# Fitting a helical minibinder to the strands and loops of ApaG

This site on ApaG, the Co2+/Mg2+ efflux protein from Aeromonadaceae, poses a problem of mixed chemistry. Its strands and loops display leucine, valine and proline beside acidic side chains and exposed backbone. A binder has to cover the greasy parts without cutting polar groups off from water and leaving them unpartnered. All structures and binding outcomes described here are computed predictions rather than measurements.

Target sequence: MEKHDVRVYAFPSYVEGSQSPWQFNYRIEIENHGSLSVQLLRRRWLITDGEGRHIEVEGPGVVGEEPIIAPGQVFSYQSGVPLDTPLGVMEGSYLMQDEEGEEFEAPIAPFTLAVPHIIN

Starting binder sequence: RRTRAAEEFLRFQNVFQRRLRRAERNGFSRELIEQAETAFSTFAAEYLRGGRSGISAEELLDRFERVVEARSEEEFEEYLREVRELIRRAFARR

Backbone model:
């Protein structure tokens, strides 16, 4: 068991009917597979839209919280992002701190925000 | 051209996700499904950012289609490994 092993999963969705901006929601699941409790201190996002523009978002915590996630526990939250295009990609990291005071980054693998097409 | 690529990614994304959910229901490992999703999103981000590539977006999308049309987990993993290597080479950073 690694001292730090934080895994992040994202589940995006499109808010039906939104346009200019196109509104997306995403549910995040943060799993602590490490041996120490960890606290999420800050978030950092890089958002690339369909025109290739970059948007950086950084701030303390998530959804007004700095959750502490014990070994074997999962923290889940939902948030949203408006885009000026119907397609984009989000990626980033969380700054975490373990119960011994050591800081580390938990990466957030890229995920796509996309308006669904009607299949016909 | 970024507009055309974005339109192709939008069209493909729906089919891609539906086929991935089918593969998951058919017992393909969650890890492989997630690797496929991450590979596609990495490709999309690099291409939209204007990354230079020797392979067209259409060619890479065709490769992703092959992945999701795989008839077995072994084929899926093999095709995924191939497309991940192509992405790494196409958008290699120094």
């Amino acid at each position: 068991m690694e001292k730090h092993d934080v895994r992040v999963y994202a589940f995006p969705s499109y808010v039906e009917g939104s346009q200019s901006p196109w509104q997306f929601n995403y549910r995040i699941e943060i799993e602590n597979h490490g041996s120490l409790s960890v606290q999420l201190l800050r978030r950092r996002w890089l958002i690339t839209d369909g025109e290739g523009r970059h948007i950086e978002v950084e701030g303390p915590g998530v959804v007004g919280e700095e959750p502490i996630i014990a070994p074997g526990q999962v923290f889940s939250y939902q948030s949203g992002v408006p885009l000026d295009t119907p397609l984009g990609v989000m990626e980033g990291s969380y700054l975490m701190q373990d119960e011994e005071g050591e800081e580390f980054e938990a990466p957030i693998a890229p995920f796509t925000l996309a308006v669904p097409h009607i299949i016909n | 051209r970024r507009t055309r690529a974005a339109e192709e990614f939008l069209r493909f994304q729906n089919v891609f996700q539906r086929r991935l959910r089918r593969a998951e229901r058919n017992g393909f490992s969650r890890e492989l499904i997630e690797q496929a999703e991450t590979a596609f999103s990495t490709f999309a981000a690099e291409y939209l950012r204007g990354g230079r590539s020797g392979i067209s977006a259409e060619e890479l999308l065709d490769r992703f289609e092959r992945v999701v049309e795989a008839r077995s987990e072994e084929e899926f993993e093999e095709y995924l490994r191939e497309v991940r290597e192509l992405i790494r080479r196409a958008f290699a950073r120094r």

The 94-residue binder presents two helices to the site. On helix 1, F9, L10 and Q13 cover a patch made of the target's P86, L87, T112 and A114. On helix 2, S41, A45, L48 and R49 run from the target's P110 past its V89 to the region around its G50.

Each candidate is made from the running best, which begins as this starting design, and is compared with it. Changes are always in the binder, and target residues are labelled as such.

## The contact face of helix 2

The first candidate changes T to H at position 3 and R to V at position 49. T3, on helix 1, grazes target E51, while R49 rests against target H54.

The pair underperforms badly in silico, and no reliable bound arrangement emerges. Valine has neither the reach nor the charge of arginine, which may matter near the target's acidic E91, but either change could be responsible.

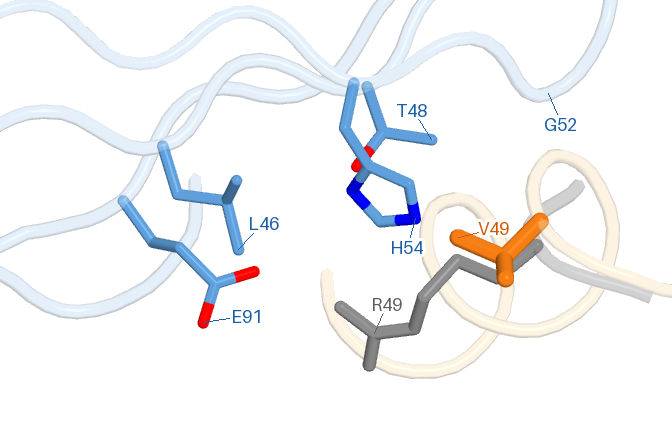
R to V at position 49, overlaid on the earlier design's pose near target T48, H54 and E91, with the old side chain gray, the new one orange and target residues blue. Dashes in these pictures mark polar contacts in a single prediction; the description keeps to bonds found in a majority of the models.

Next come R to T at position 11 and S to I at position 41. R11 has no lasting partner. S41 sits against target P110 and F111 and hydrogen-bonds to target T112, including its backbone.

This candidate comes out far behind in the prediction, with no dependable placement on ApaG. A plausible reading is that branched isoleucine is too bulky where the helix runs so close to the target, though its effect is not isolated.

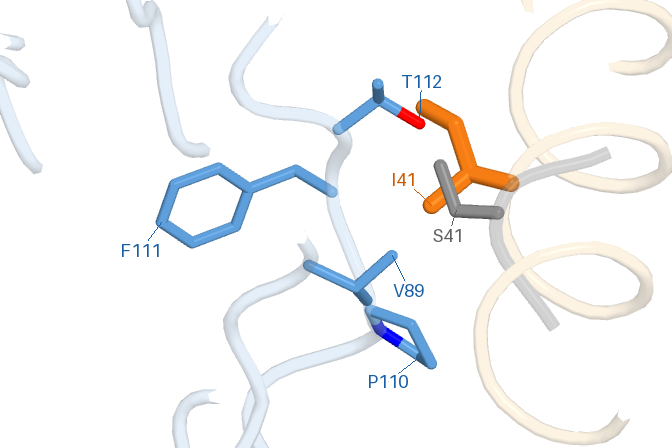
S to I at position 41, beside target V89, P110, F111 and T112.

One helical turn away, a candidate changes T to S at position 38, where threonine lightly brushes target A109 and P110.

It underperforms the running best in silico. Serine keeps the hydroxyl, gives up a methyl group and brushes the same two residues, so the contacts do not explain the decline.

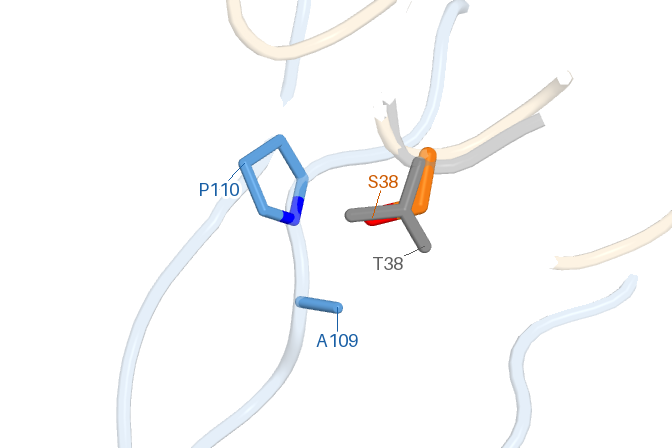
T to S at position 38, next to target A109 and P110.

Another candidate combines A to M at position 6 with T to R at position 38. A6 only skims target G50 and L87, much as T38 skims target A109 and P110.

The prediction is about level, and the starting design stays. Methionine settles against target G50, T85, P86 and L87, arginine lies on target A109, and N14 gains a hydrogen bond to the backbone of target V115. The added contact brings no net predicted benefit, although opposing effects could be cancelling.

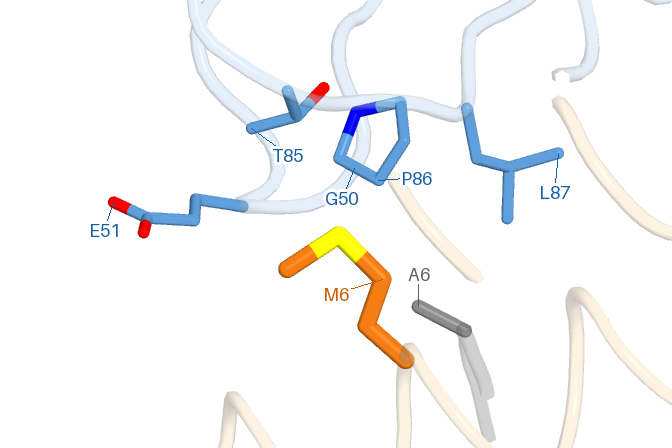
A to M at position 6, among target G50, T85, P86 and L87.

## Where both helices meet the target's L87 and V89

The next changes are L to E at position 10 and L to A at position 48. L10 nestles against target P86, L87 and A114, and L48 against target G50 and L87.

In the prediction the candidate falls far behind, and its position on the target is uncertain. Glutamate would put a charge on a nonpolar patch, while alanine would remove most of the neighbouring leucine's cover. Either could be costly.

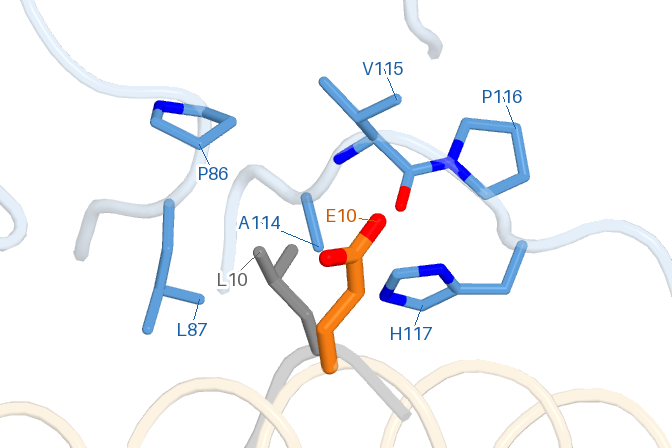
L to E at position 10, overlaid on the earlier design's pose near target P86, L87 and A114.

A single change follows, R to M at position 49, replacing the arginine that leans on target H54.

It underperforms by a wide margin in silico and yields no convincing complex. Methionine is long and flexible, so length alone seems insufficient. Like the earlier valine, it lacks arginine's charged, hydrogen-bonding tip, which suggests that this group matters here.

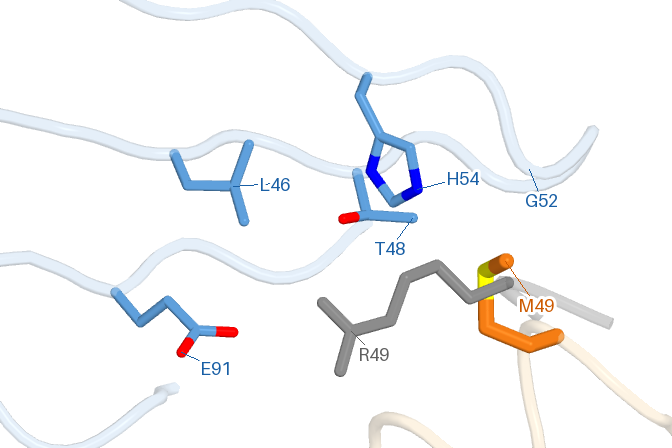
R to M at position 49, near target T48, H54 and E91.

Two neighbours now change together: F to H at position 40 and S to H at position 41. F40 just reaches target T112, while S41 hydrogen-bonds to that residue and contacts target P110 and F111.

The result trails far behind in the prediction, without a trustworthy bound structure. Histidine, like isoleucine, is much larger than serine, so crowding at position 41 is again plausible. Losing the phenylalanine may also contribute.

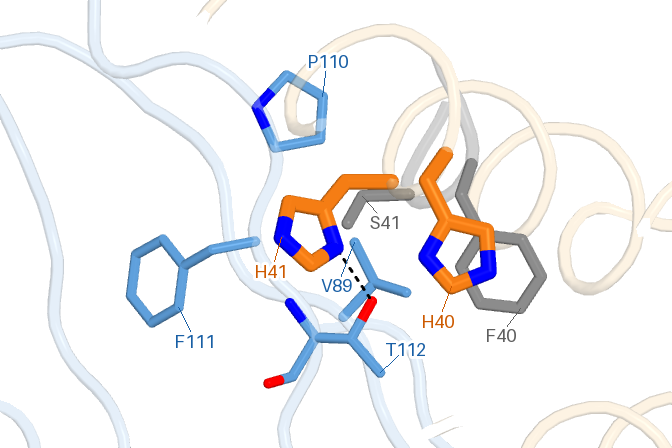
S to H at position 41 and F to H at position 40, with target P110, F111 and T112.

The following candidate changes R to W at position 30 and L to N at position 48. R30 has glancing contact with target Y9, F11 and E31, and L48 lies against target G50 and L87.

It underperforms heavily in silico, and the binder cannot be placed with confidence. Both candidates that replace L48 have now fared this way, hinting that its hydrophobic bulk is useful, although each carries a second change.

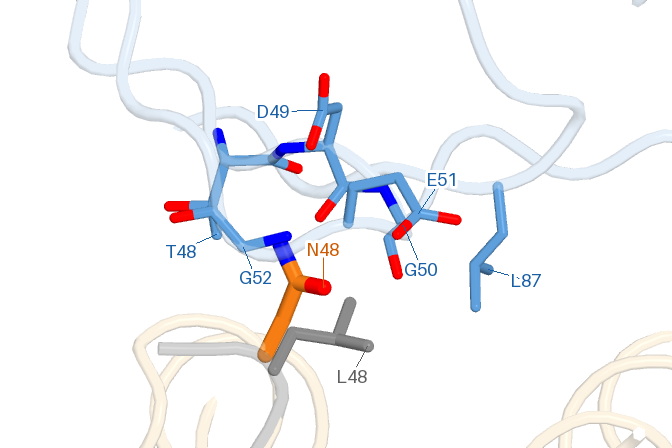
L to N at position 48, overlaid on the earlier design's pose near target D49, G50 and L87.

Two alanines are next, with A to E at position 6 and A to I at position 45. A6 skims target G50 and L87, and A45 sits on target V89.

This pair comes out far behind in the prediction. Yet glutamate contacts target L87, and isoleucine spans target V89 and P110. R30 also gains a salt bridge to target E29, while T38 packs against target P110 and S41 hydrogen-bonds to its backbone. These gains do not explain the result. An acid near target E51 or a stiff, branched side chain at position 45 might carry the cost.

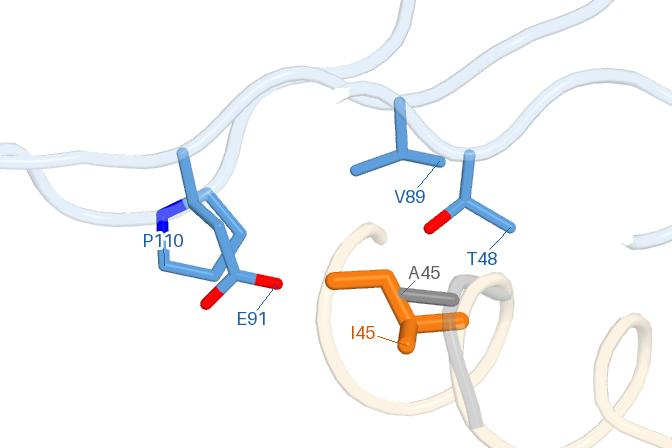
A to I at position 45, near target V89, E91 and P110.

## The target's T112 strand and neighbouring loops

On helix 1, a candidate changes Q to Y at position 13. The glutamine lies across target T112 and A114.

It outperforms the starting design in silico and becomes the running best, so Y13 is carried forward. Tyrosine covers the same two residues, and N14 gains a hydrogen bond to the backbone of target V115. The ring probably offers the strand a broader, more rigid surface than flexible glutamine does.

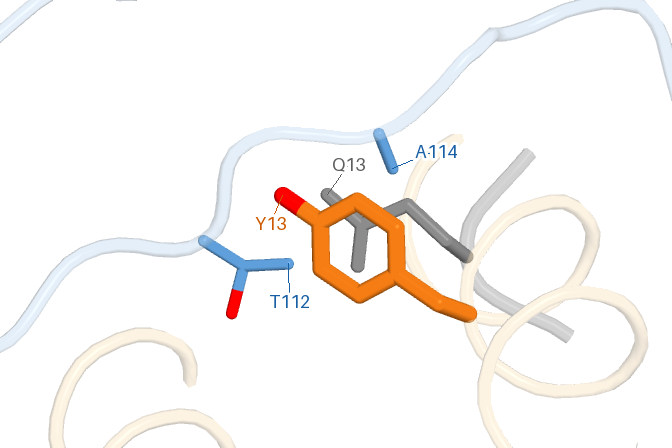
Q to Y at position 13, against target T112 and A114.

On that background come A to R at position 6 and L to Q at position 48. Both original residues face target G50 and L87, the alanine loosely and the leucine closely.

The prediction puts this candidate far behind and finds no well-defined complex. Glutamine is roughly leucine's size but polar, consistent with a need for hydrophobic contact at position 48. The new arginine could share the blame.

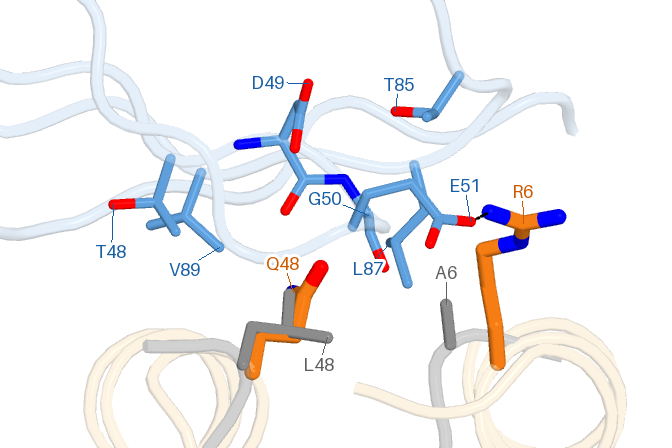
L to Q at position 48 and A to R at position 6, around target G50, E51 and L87.

The next pairing is R to A at position 30 and A to H at position 44. In the running best, R30 grazes target E31 and A44 grazes target V89.

It underperforms severely in silico. A30 has no persistent contact, while histidine presses against target L87, G88 and T112 and hydrogen-bonds to the last. A45 picks up target P110 and L48 picks up target T48, but R2 leaves target E51. The ring may be wedging the binder into a less favorable fit, though the change at position 30 cannot be excluded.

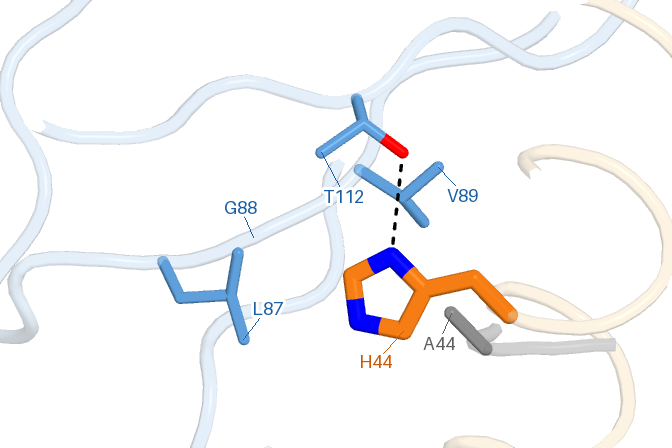
A to H at position 44, among target L87, G88, V89 and T112.

Another candidate changes T to L at position 38 and F to E at position 40. T38 now rests on target A109, and F40 lightly touches target T112.

It comes out behind in the prediction. Leucine only brushes target A109 and P110, glutamate hydrogen-bonds to target T112, and E34 loses its contact with target Y9. The new bond may be too little compensation for looser packing along helix 2.

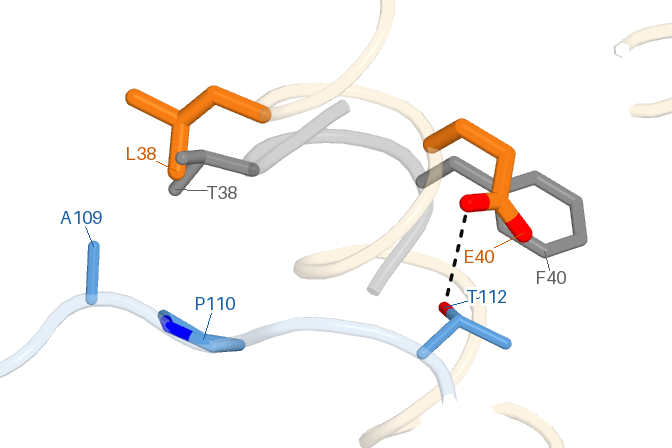
T to L at position 38 and F to E at position 40, with target A109, P110 and T112.

Back on helix 1, the changes are R to N at position 11 and Y to S at position 13. R11 sits at the edge of target I118, while Y13 covers target T112 and A114.

The candidate lands far behind in the prediction. Asparagine contacts and hydrogen-bonds to target H117, but serine makes only faint contact with target L87, T112 and A114, and R2 loses target E51. Taken with the earlier gain from tyrosine, this suggests that position 13 needs enough surface to cover the strand.

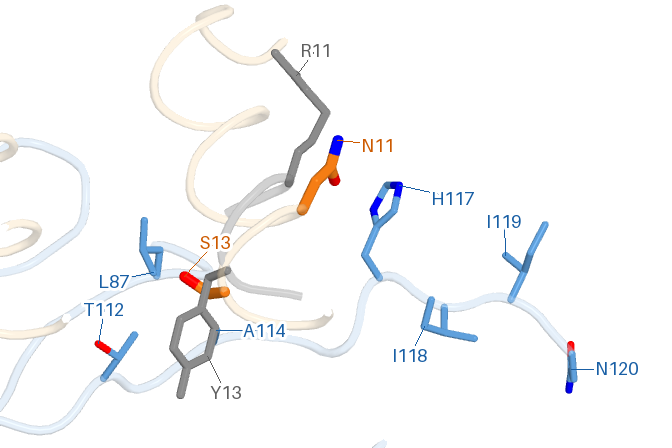
Y to S at position 13 and R to N at position 11, near target T112, A114, H117 and I118.

## The middle of helix 2 and the target's P110

A candidate changes A to R at position 45, where the alanine's methyl group meets target V89.

It roughly ties with the running best in silico and is not kept. Arginine retains that contact and reaches target E91 to form a salt bridge, while R11 settles onto target I118. An exposed salt bridge often barely repays the water it displaces, which may explain the tie. The position apparently has room for a long, flexible side chain.

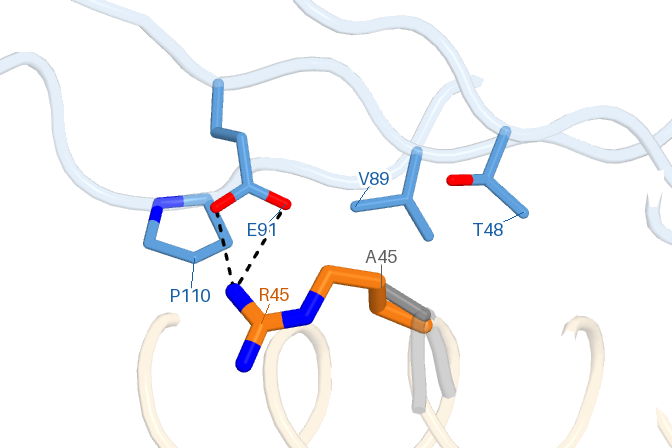
A to R at position 45, near target T48, V89, E91 and P110.

Next is T to M at position 38, replacing the threonine that rests on target A109.

This change underperforms by a large margin in silico. Methionine rests on the same residue, so the contacts offer no explanation. Size alone is a doubtful cause, since arginine at this position was part of a candidate that held level.

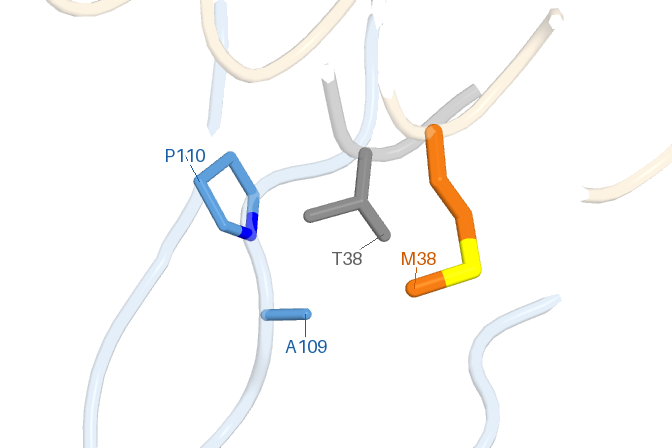
T to M at position 38, beside target A109 and P110.

The change of T to S at position 38 then returns, this time with Y13 present and the threonine packed against target A109.

Once again it comes out behind in the prediction. Serine only grazes target A109 and P110. Threonine's methyl group may help the local fit, although the earlier serine candidate declined with no evident difference in contacts.

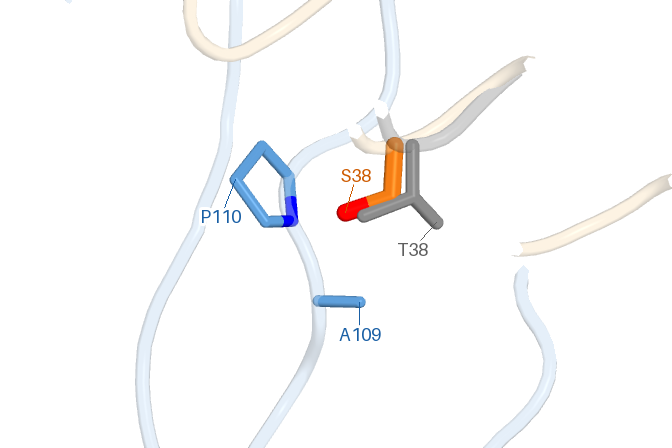
T to S at position 38, with target A109 and P110.

Another candidate pairs E to Q at position 7 with S to A at position 41. E7 makes no consistent contact with ApaG. S41 lies against target P110 and F111 and hydrogen-bonds to target T112.

The pair outperforms the running best in silico, and both changes are kept. Q7 still has no steady partner, while alanine preserves the packing and gives up the hydrogen bonds. Given the isoleucine and histidine candidates, small size seems to matter more than the hydroxyl. Alanine also favors helices, but removing the charge at position 7 could contribute, so neither change can claim the gain alone.

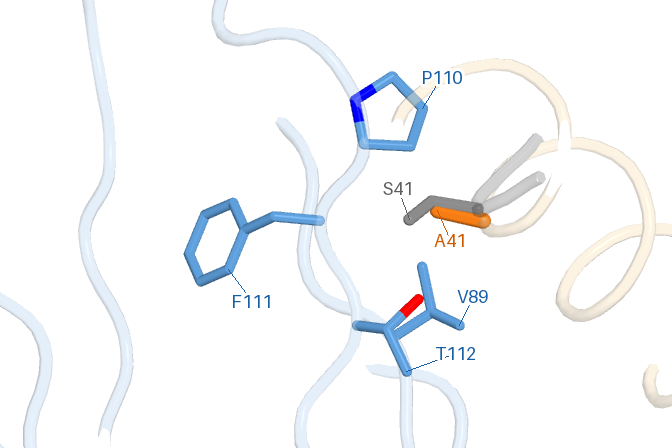
S to A at position 41, beside target V89, P110, F111 and T112.

## The whole interface

The overall best design carries E to Q at position 7, Q to Y at position 13 and S to A at position 41. It comes out far ahead of the starting design in the prediction, with a confidently modelled interface.

Final binder sequence: RRTRAAQEFLRFYNVFQRRLRRAERNGFSRELIEQAETAFATFAAEYLRGGRSGISAEELLDRFERVVEARSEEEFEEYLREVRELIRRAFARR

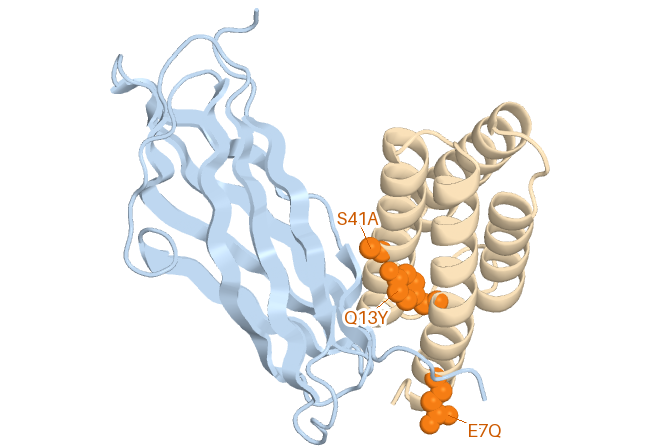
The whole final complex, with the target pale blue, the binder pale orange and the side chains that differ from the start as orange spheres.

On helix 1, the predictions favor a broad hydrophobic face. F9 meets target L87, L10 covers target P86, L87, A114 and I118, and Y13 lies across target T112 and A114. That tyrosine is the only improvement traced to a single change. Polar residues flank this face in the final model, where T3 hydrogen-bonds to target E51 and N14 to the backbone of target V115.

On helix 2, they favor a small residue at position 41 against target P110 and F111, leucine at 48 beside target G50, and arginine at 49. In the final model, R49 hydrogen-bonds to target T48 and forms a salt bridge with target E91, a job that methionine cannot do. Threonine is preferred at 38 for reasons that remain unclear, and alanine is sufficient at 44 and 45.

The predictions argue against removing the charge at position 49. Less directly, because those changes come in pairs, they also argue against bulk at 41 or 44 and against polar or shortened replacements for the leucines at 10 and 48. Extra hydrogen bonds and salt bridges bring no dependable gain. What they favor overall is close nonpolar packing, small side chains where helix 2 approaches the target, and polar partners around the rim.